The target was a bacterial nucleotidyltransferase.

Target sequence: MKIHIDKKALAEFCRRHRIRKLAFFGSVLRDDFGPASDVDVLVEFESGARVGLIRLAGIENELSELLGRKVDLNTPGCLSPYFRDEVLREAEVVHEQA

Starting binder sequence: MSKKELKKLIKKIEKWRDEMIRKVKRELLKEGYEEIFEYIFEYYKEKYSRKASREIKRELKKNQ

Structure prediction before any mutation:
Amino acid sequence: MKIHIDKKALAEFCRRHRIRKLAFFGSVLRDDFGPASDVDVLVEFESGARVGLIRLAGIENELSELLGRKVDLNTPGCLSPYFRDEVLREAEVVHEQA
Amino acid sequence: MSKKELKKLIKKIEKWRDEMIRKVKRELLKEGYEEIFEYIFEYYKEKYSRKASREIKRELKKNQ
């Protein structure tokens, strides 16, 4: 992981937003991660959480503030079908509800 | 992957981008937030344009 993660703060963020599972993928896991790189994040919400597009954009901004980097927030349903399998294989889970 | 197959994949990614942008527009209009619609729509239009561009760049590098 090419950024520092405060696991306690991240777990609290996930509970607050009803995020069941949070993973990183893309360049943040590799050596080509640079100062201008977005941090690619994949989230799965709890089955009862209703998260519309406006709330999702707000969650993305809040996570960007927490990490100190621009976050590109993704859900499985909005991943490109031509990239989805690659993302799911490479993703590194850092929070998951027990 | 051949050059023809790569061009077809790029076109599919661009089509996906455009479909997501249209879906975002439909969902935002259903939510009825007309005073912030243009702001949020531009946010998502930029987001999906960037996703497609990054995906295309990765595919081009894989085939070089």

All structures and binding outcomes were computed from modelled interfaces, and none was measured.

## Candidate 1

Binder substitutions V24W and R58I gave weaker predicted binding than the parent, initially the starting design. V24 in the first helix had packed against target L53, and R58 in the second against target F83. The candidate could not be placed reliably. Tryptophan may have crowded the valine's site, but the effects were not separated. The parent was kept.

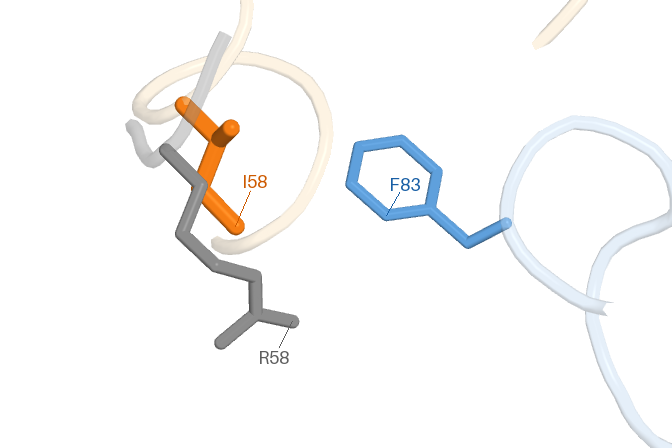
R58I beside target F83, with the old side chain in gray, the new one in orange and target residues in blue. The close-ups each come from a single predicted structure, whose polar contacts are dashed; only those that persist from model to model count as bonds in the text.

## Candidate 2

W16L with I36L produced much weaker predicted binding and was discarded. W16 had rested against target L79, S80 and P81, whereas I36 only grazed target I54. No dependable binding geometry emerged, plausibly because leucine could not cover the loop as the broad indole ring had.

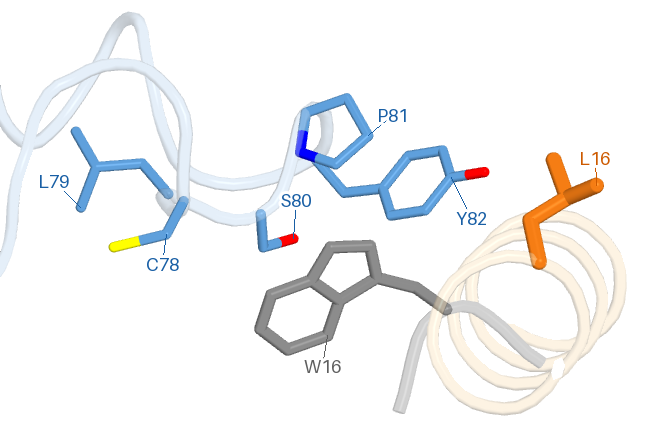
W16L, overlaid on the parent's pose, near target L79, S80 and P81.

## Candidate 3

Carrying R54K and R58I, the binder was predicted to bind like the parent, which was kept. Lysine preserved the positive charge and the salt bridges to target D40 and D72, while isoleucine still packed against target F83. Binder Y44 lost its hydrogen bond to the backbone of target A57. This tolerance of R58I pointed to V24W as the likelier liability earlier.

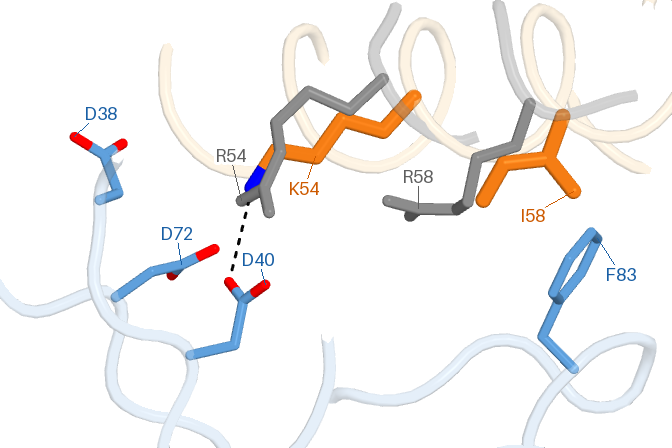
R54K and R58I with target D40, D72 and F83.

## Candidate 4

The candidate with E31A and R58K roughly matched the parent in predicted binding and was not adopted. Alanine removed E31's marginal contact with target G52, L53 and I54. K58 stayed against target F83 and added a salt bridge to target E86, without evident net benefit.

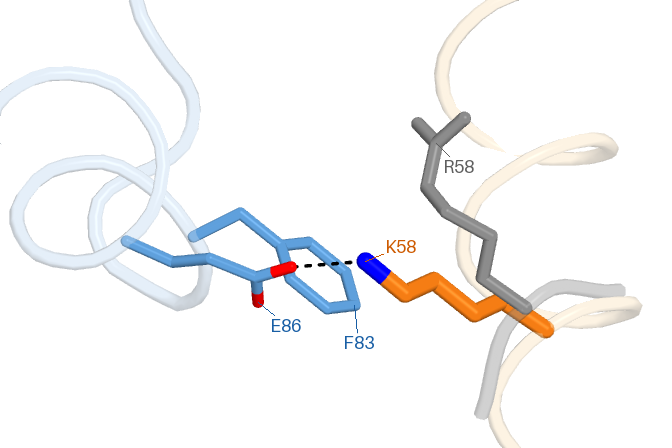
R58K with target F83 and E86.

## Candidate 5

I40M and Y43H left the design a stronger predicted binder, and it became the parent. Methionine maintained the second helix's packing against target I54. Y43 had packed on target A57 and hydrogen-bonded to target E60, but histidine only brushed them. Binder Y48 gained contact with target C78, while binder Y44 lost its packing on target A57. Flexible methionine may have let the helix settle differently, although neither substitution was tested alone.

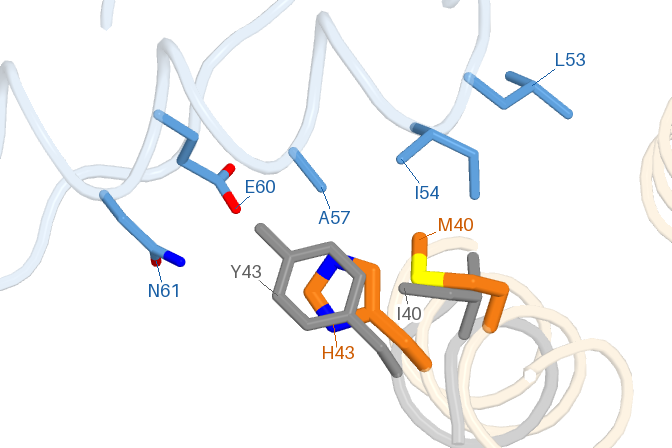
Y43H and I40M near target I54, A57 and E60.

## Candidate 6

K47H and Y48F rendered the binder far less potent in the predictions, and both were dropped. K47 had formed salt bridges with target E60 and D72 and a hydrogen bond to the backbone of target L73. Y48 had packed on target C78. The modelled placement became uncertain. Histidine, shorter and usually neutral, was probably a poor replacement for lysine, though losing the tyrosine hydroxyl could also have mattered.

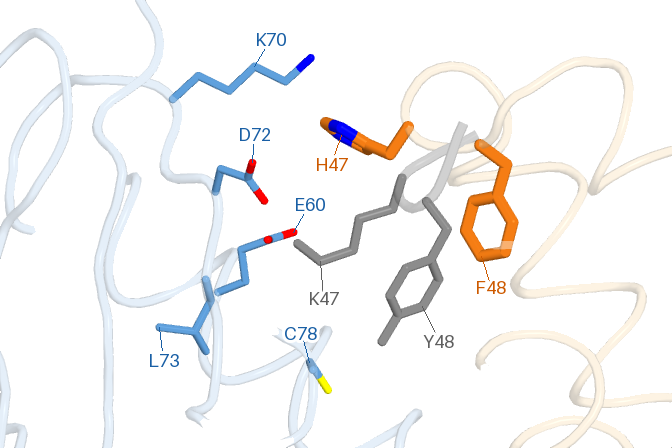
K47H and Y48F near target E60, D72, L73 and C78.

## Candidate 7

Against the parent, L9K with R58N was about equivalent in predicted binding and was not retained. L9 had packed on target Y82, and R58 had engaged target F83 and E86, the latter through a salt bridge. Neither replacement held a steady contact, while binder E31 gained packing on target G52. The lost contacts therefore appeared dispensable.

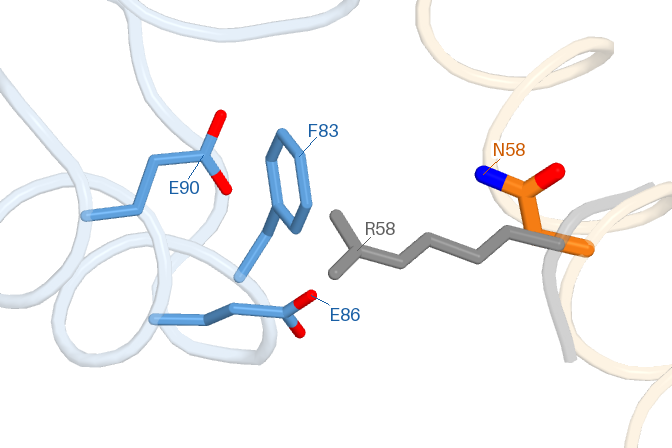
R58N near target F83 and E86.

## Candidate 8

R58I with K62R produced tighter predicted binding and was carried forward. I58 kept nonpolar contact with target F83 but gave up the salt bridge to target E86. R62 formed that bridge instead, where lysine had made only glancing contact, perhaps helped by arginine's reach. Binder E59 also gained packing on target F83, and binder E31 engaged target G52 and the backbone of target I54.

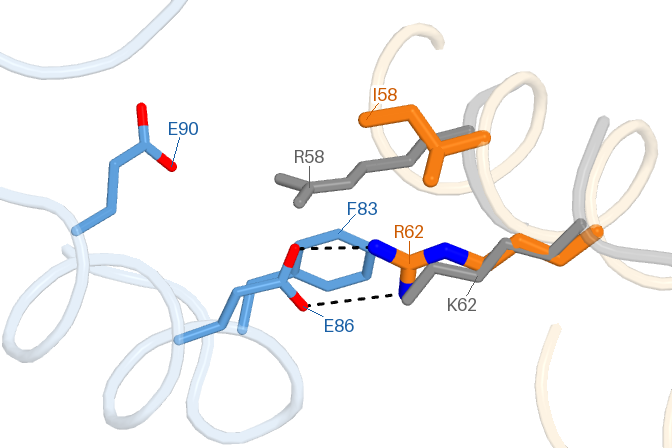
R58I and K62R with target F83 and E86.

## Candidate 9

Carrying I36L, K51M and E59A, the binder was predicted to bind better and became the parent. K51 had formed a salt bridge with target D72 and a hydrogen bond with target N74, whereas methionine packed against target L79. Binder K47 took over the N74 bond and lost its bridge to target E60. Positions 36 and 59 lost their packing on target I54 and F83, respectively. New hydrophobic contact with polar partners still satisfied was one possible explanation, but no substitution was isolated.

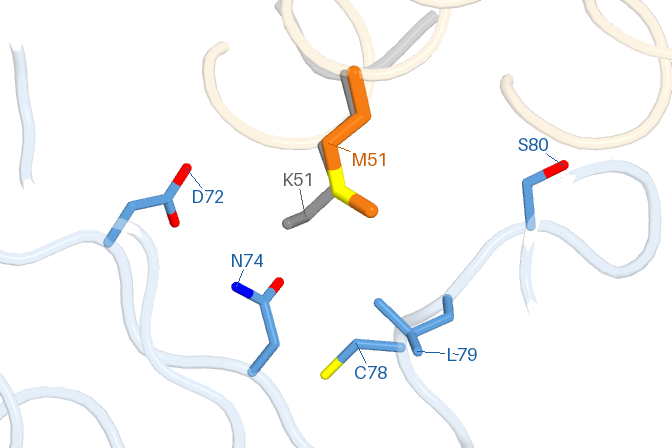
K51M among target D72, N74 and L79.

## Candidate 10

The candidate with L9R and R54M fell far below the parent in predicted binding and was discarded. R9 replaced packing on target Y82 with a hydrogen bond to its backbone. M54 packed on target F83 but gave up the salt bridges to target D40 and D72. Gains elsewhere, including binder K47's restored bridge to target E60, did not compensate. Since lysine had been tolerated at both positions, lost charge at 54 was the likelier cause.

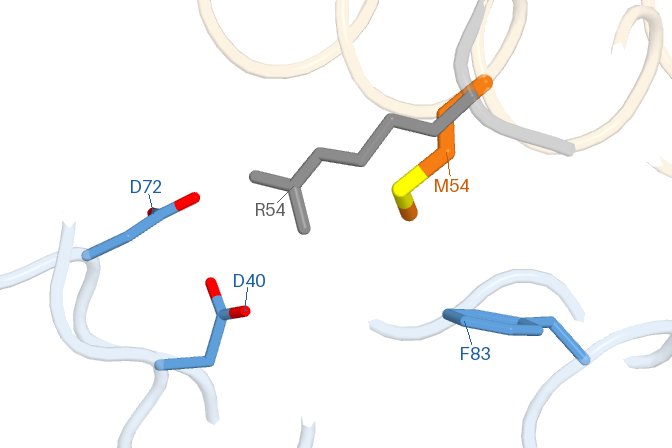
R54M with target D40, D72 and F83.

## Candidate 11

L28Y and Y33M left the design a much weaker predicted binder, so the parent stood. Y28 packed against target L53 and I54 as leucine had. In the loop between the helices, M33 only skimmed target I54, where tyrosine had packed. These modest contact changes did not explain so large a decline.

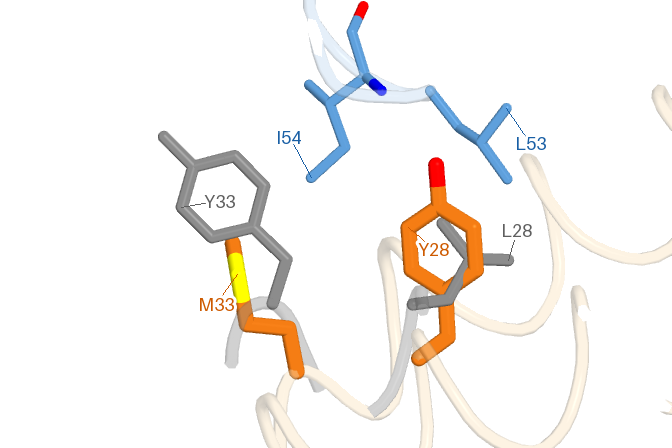
L28Y and Y33M beside target L53 and I54.

## Candidate 12

K47L and R54Q rendered the binder far less potent in the predictions and were dropped. L47 merely packed against target D72, losing lysine's salt bridge to it and hydrogen bonds to target N74 and the L73 backbone. Q54 made no lasting contact in place of the bridges to target D40 and D72. Binder Y44 re-engaged target A57, but binder R50 approached the like-charged target K70. Leaving the aspartates without these positive partners probably accounted for the loss.

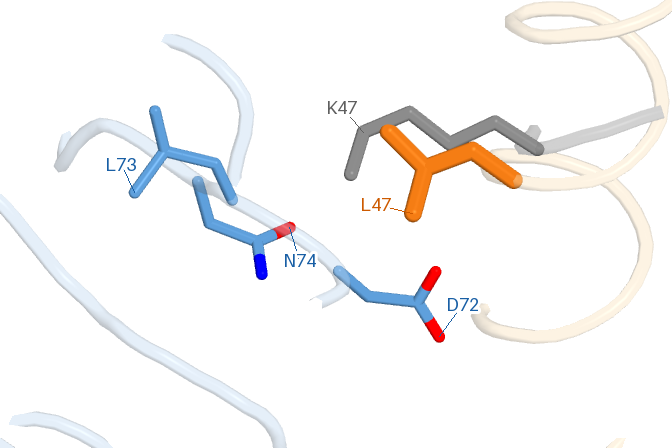
K47L near target D72, L73 and N74.

## Candidate 13

Relative to the parent, Y44K with E55R was far weaker in predicted binding and was not kept. Y44 had packed on target L53 and hydrogen-bonded to its backbone. E55 had hydrogen-bonded to target S80 and packed on target F83. The candidate had no reliable placement. Either the lost aromatic ring or the charge reversal could have been responsible.

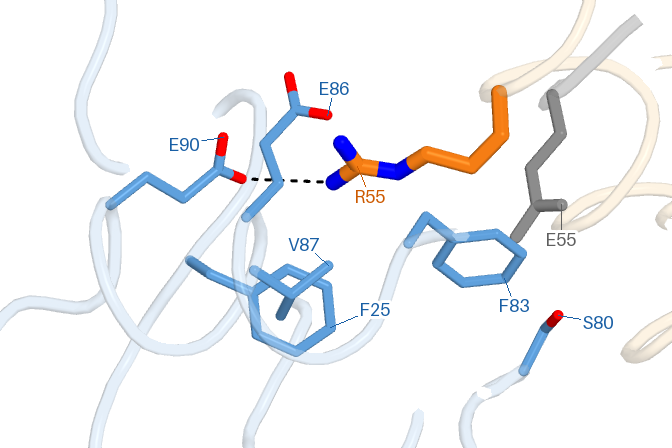
E55R near target S80, F83 and E86.

## Candidate 14

E27A with Y33N produced tighter predicted binding, and both entered the parent. The smaller side chains still packed against target L53 and I54, respectively, so the contacts did not explain the gain. Alanine favors helices and removed a charge beside a hydrophobic residue, while asparagine often suits turns. Either might have helped.

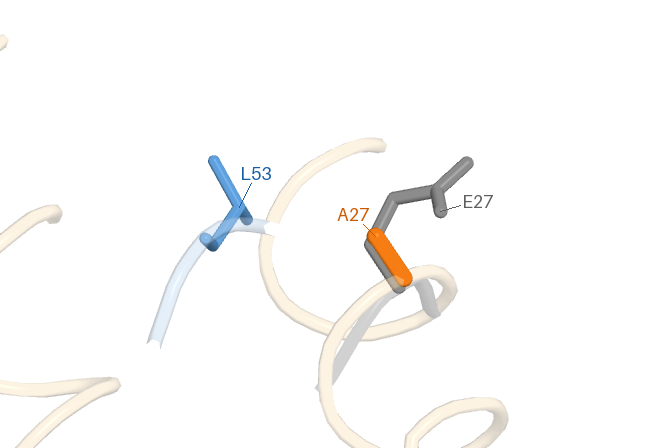
E27A beside target L53.

## Candidate 15

Carrying Y39A and E55D, the binder was predicted to bind worse than the parent, which was retained. Position 39 had no steady target contact in either form. D55 kept glutamate's hydrogen bond to target S80 and packing on target F83. However, binder K47 exchanged its hydrogen bond to target N74 for a salt bridge to target E60, suggesting a subtle shift of the helix.

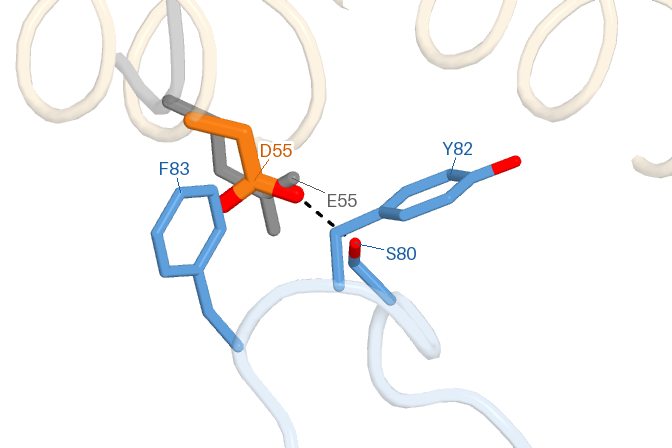
E55D with target S80, Y82 and F83.

## Candidate 16

The candidate with K25R and E55D underperformed the parent in predicted binding and was discarded. Neither residue at 25 engaged the target steadily. D55 again kept its contacts with target S80 and F83, and binder K47 made the same exchange. The repetition implicated E55D, perhaps because aspartate is shorter and less favorable in helices.

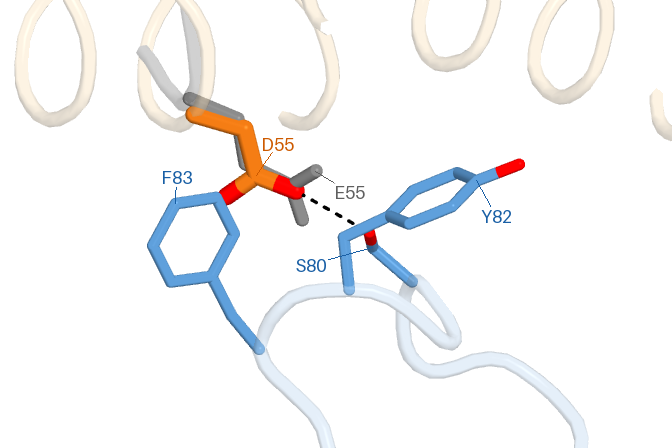
E55D near target S80 and F83.

## Candidate 17

K47H and E55I left the design a weaker predicted binder and were not adopted. H47 hydrogen-bonded to target D72 but lost lysine's salt bridge and its bonds to target L73 and N74. I55 packed on target Y82 and F83 but could not hydrogen-bond to target S80. Binder M51 and R54 gained packing, whereas binder A27 left target L53 and binder R62 neared the like-charged target R89. Added packing apparently did not offset the lost polar interactions.

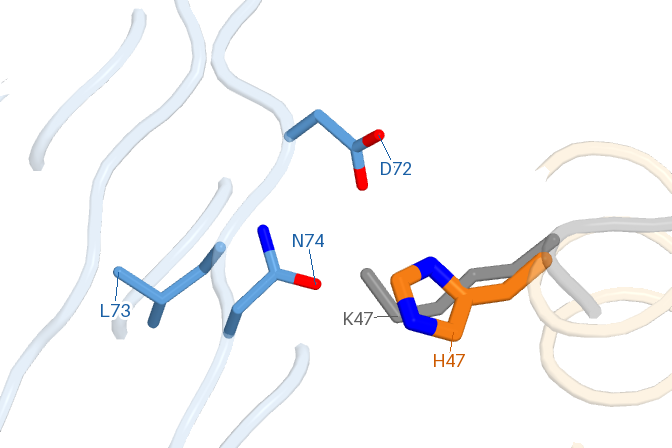
K47H with target D72, L73 and N74.

## Final design and target preferences

Candidate 14 was the best design overall, with a confidently modelled interface and much stronger predicted binding than the start. It carried E27A, Y33N, I36L, I40M, Y43H, K51M, R58I, E59A and K62R.

Final binder sequence: MSKKELKKLIKKIEKWRDEMIRKVKRALLKEGNEELFEYMFEHYKEKYSRMASREIKIALKRNQ

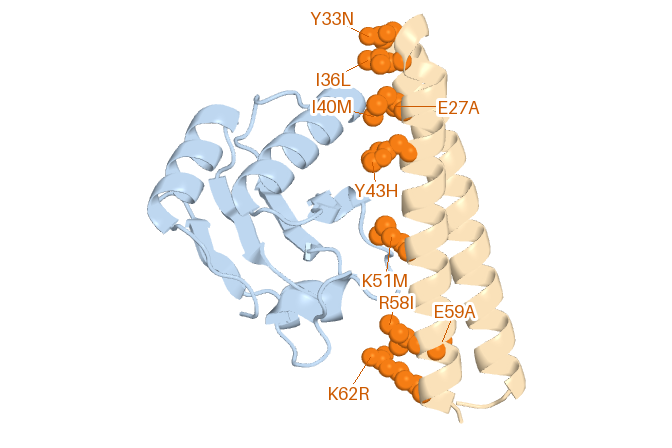
The final complex, with the target in pale blue, the binder in pale orange and side chains that differ from the start as orange spheres.

The predictions favored largely nonpolar cover for target L53 and I54, supplied by binder V24, A27, L28, L36, M40 and Y44, with E31 hydrogen-bonding to the target backbone. They also favored aromatic residues against the target's C78 to P81 segment, namely binder W16 and Y48. Around target D40, D72 and N74, long positive side chains were preferred: lysine at binder position 47 and arginine or lysine at 54. Further along, the preferred arrangement placed binder E55 at target S80, I58 on target F83 and R62 at target E86, although position 58 was permissive.

Because substitutions were always combined, individual effects remained inferences. The predictions argued against removing positive charge at binder positions 47 or 54, shortening or otherwise replacing E55, giving up W16 or Y44, and introducing bulky aromatics at 24 or 28.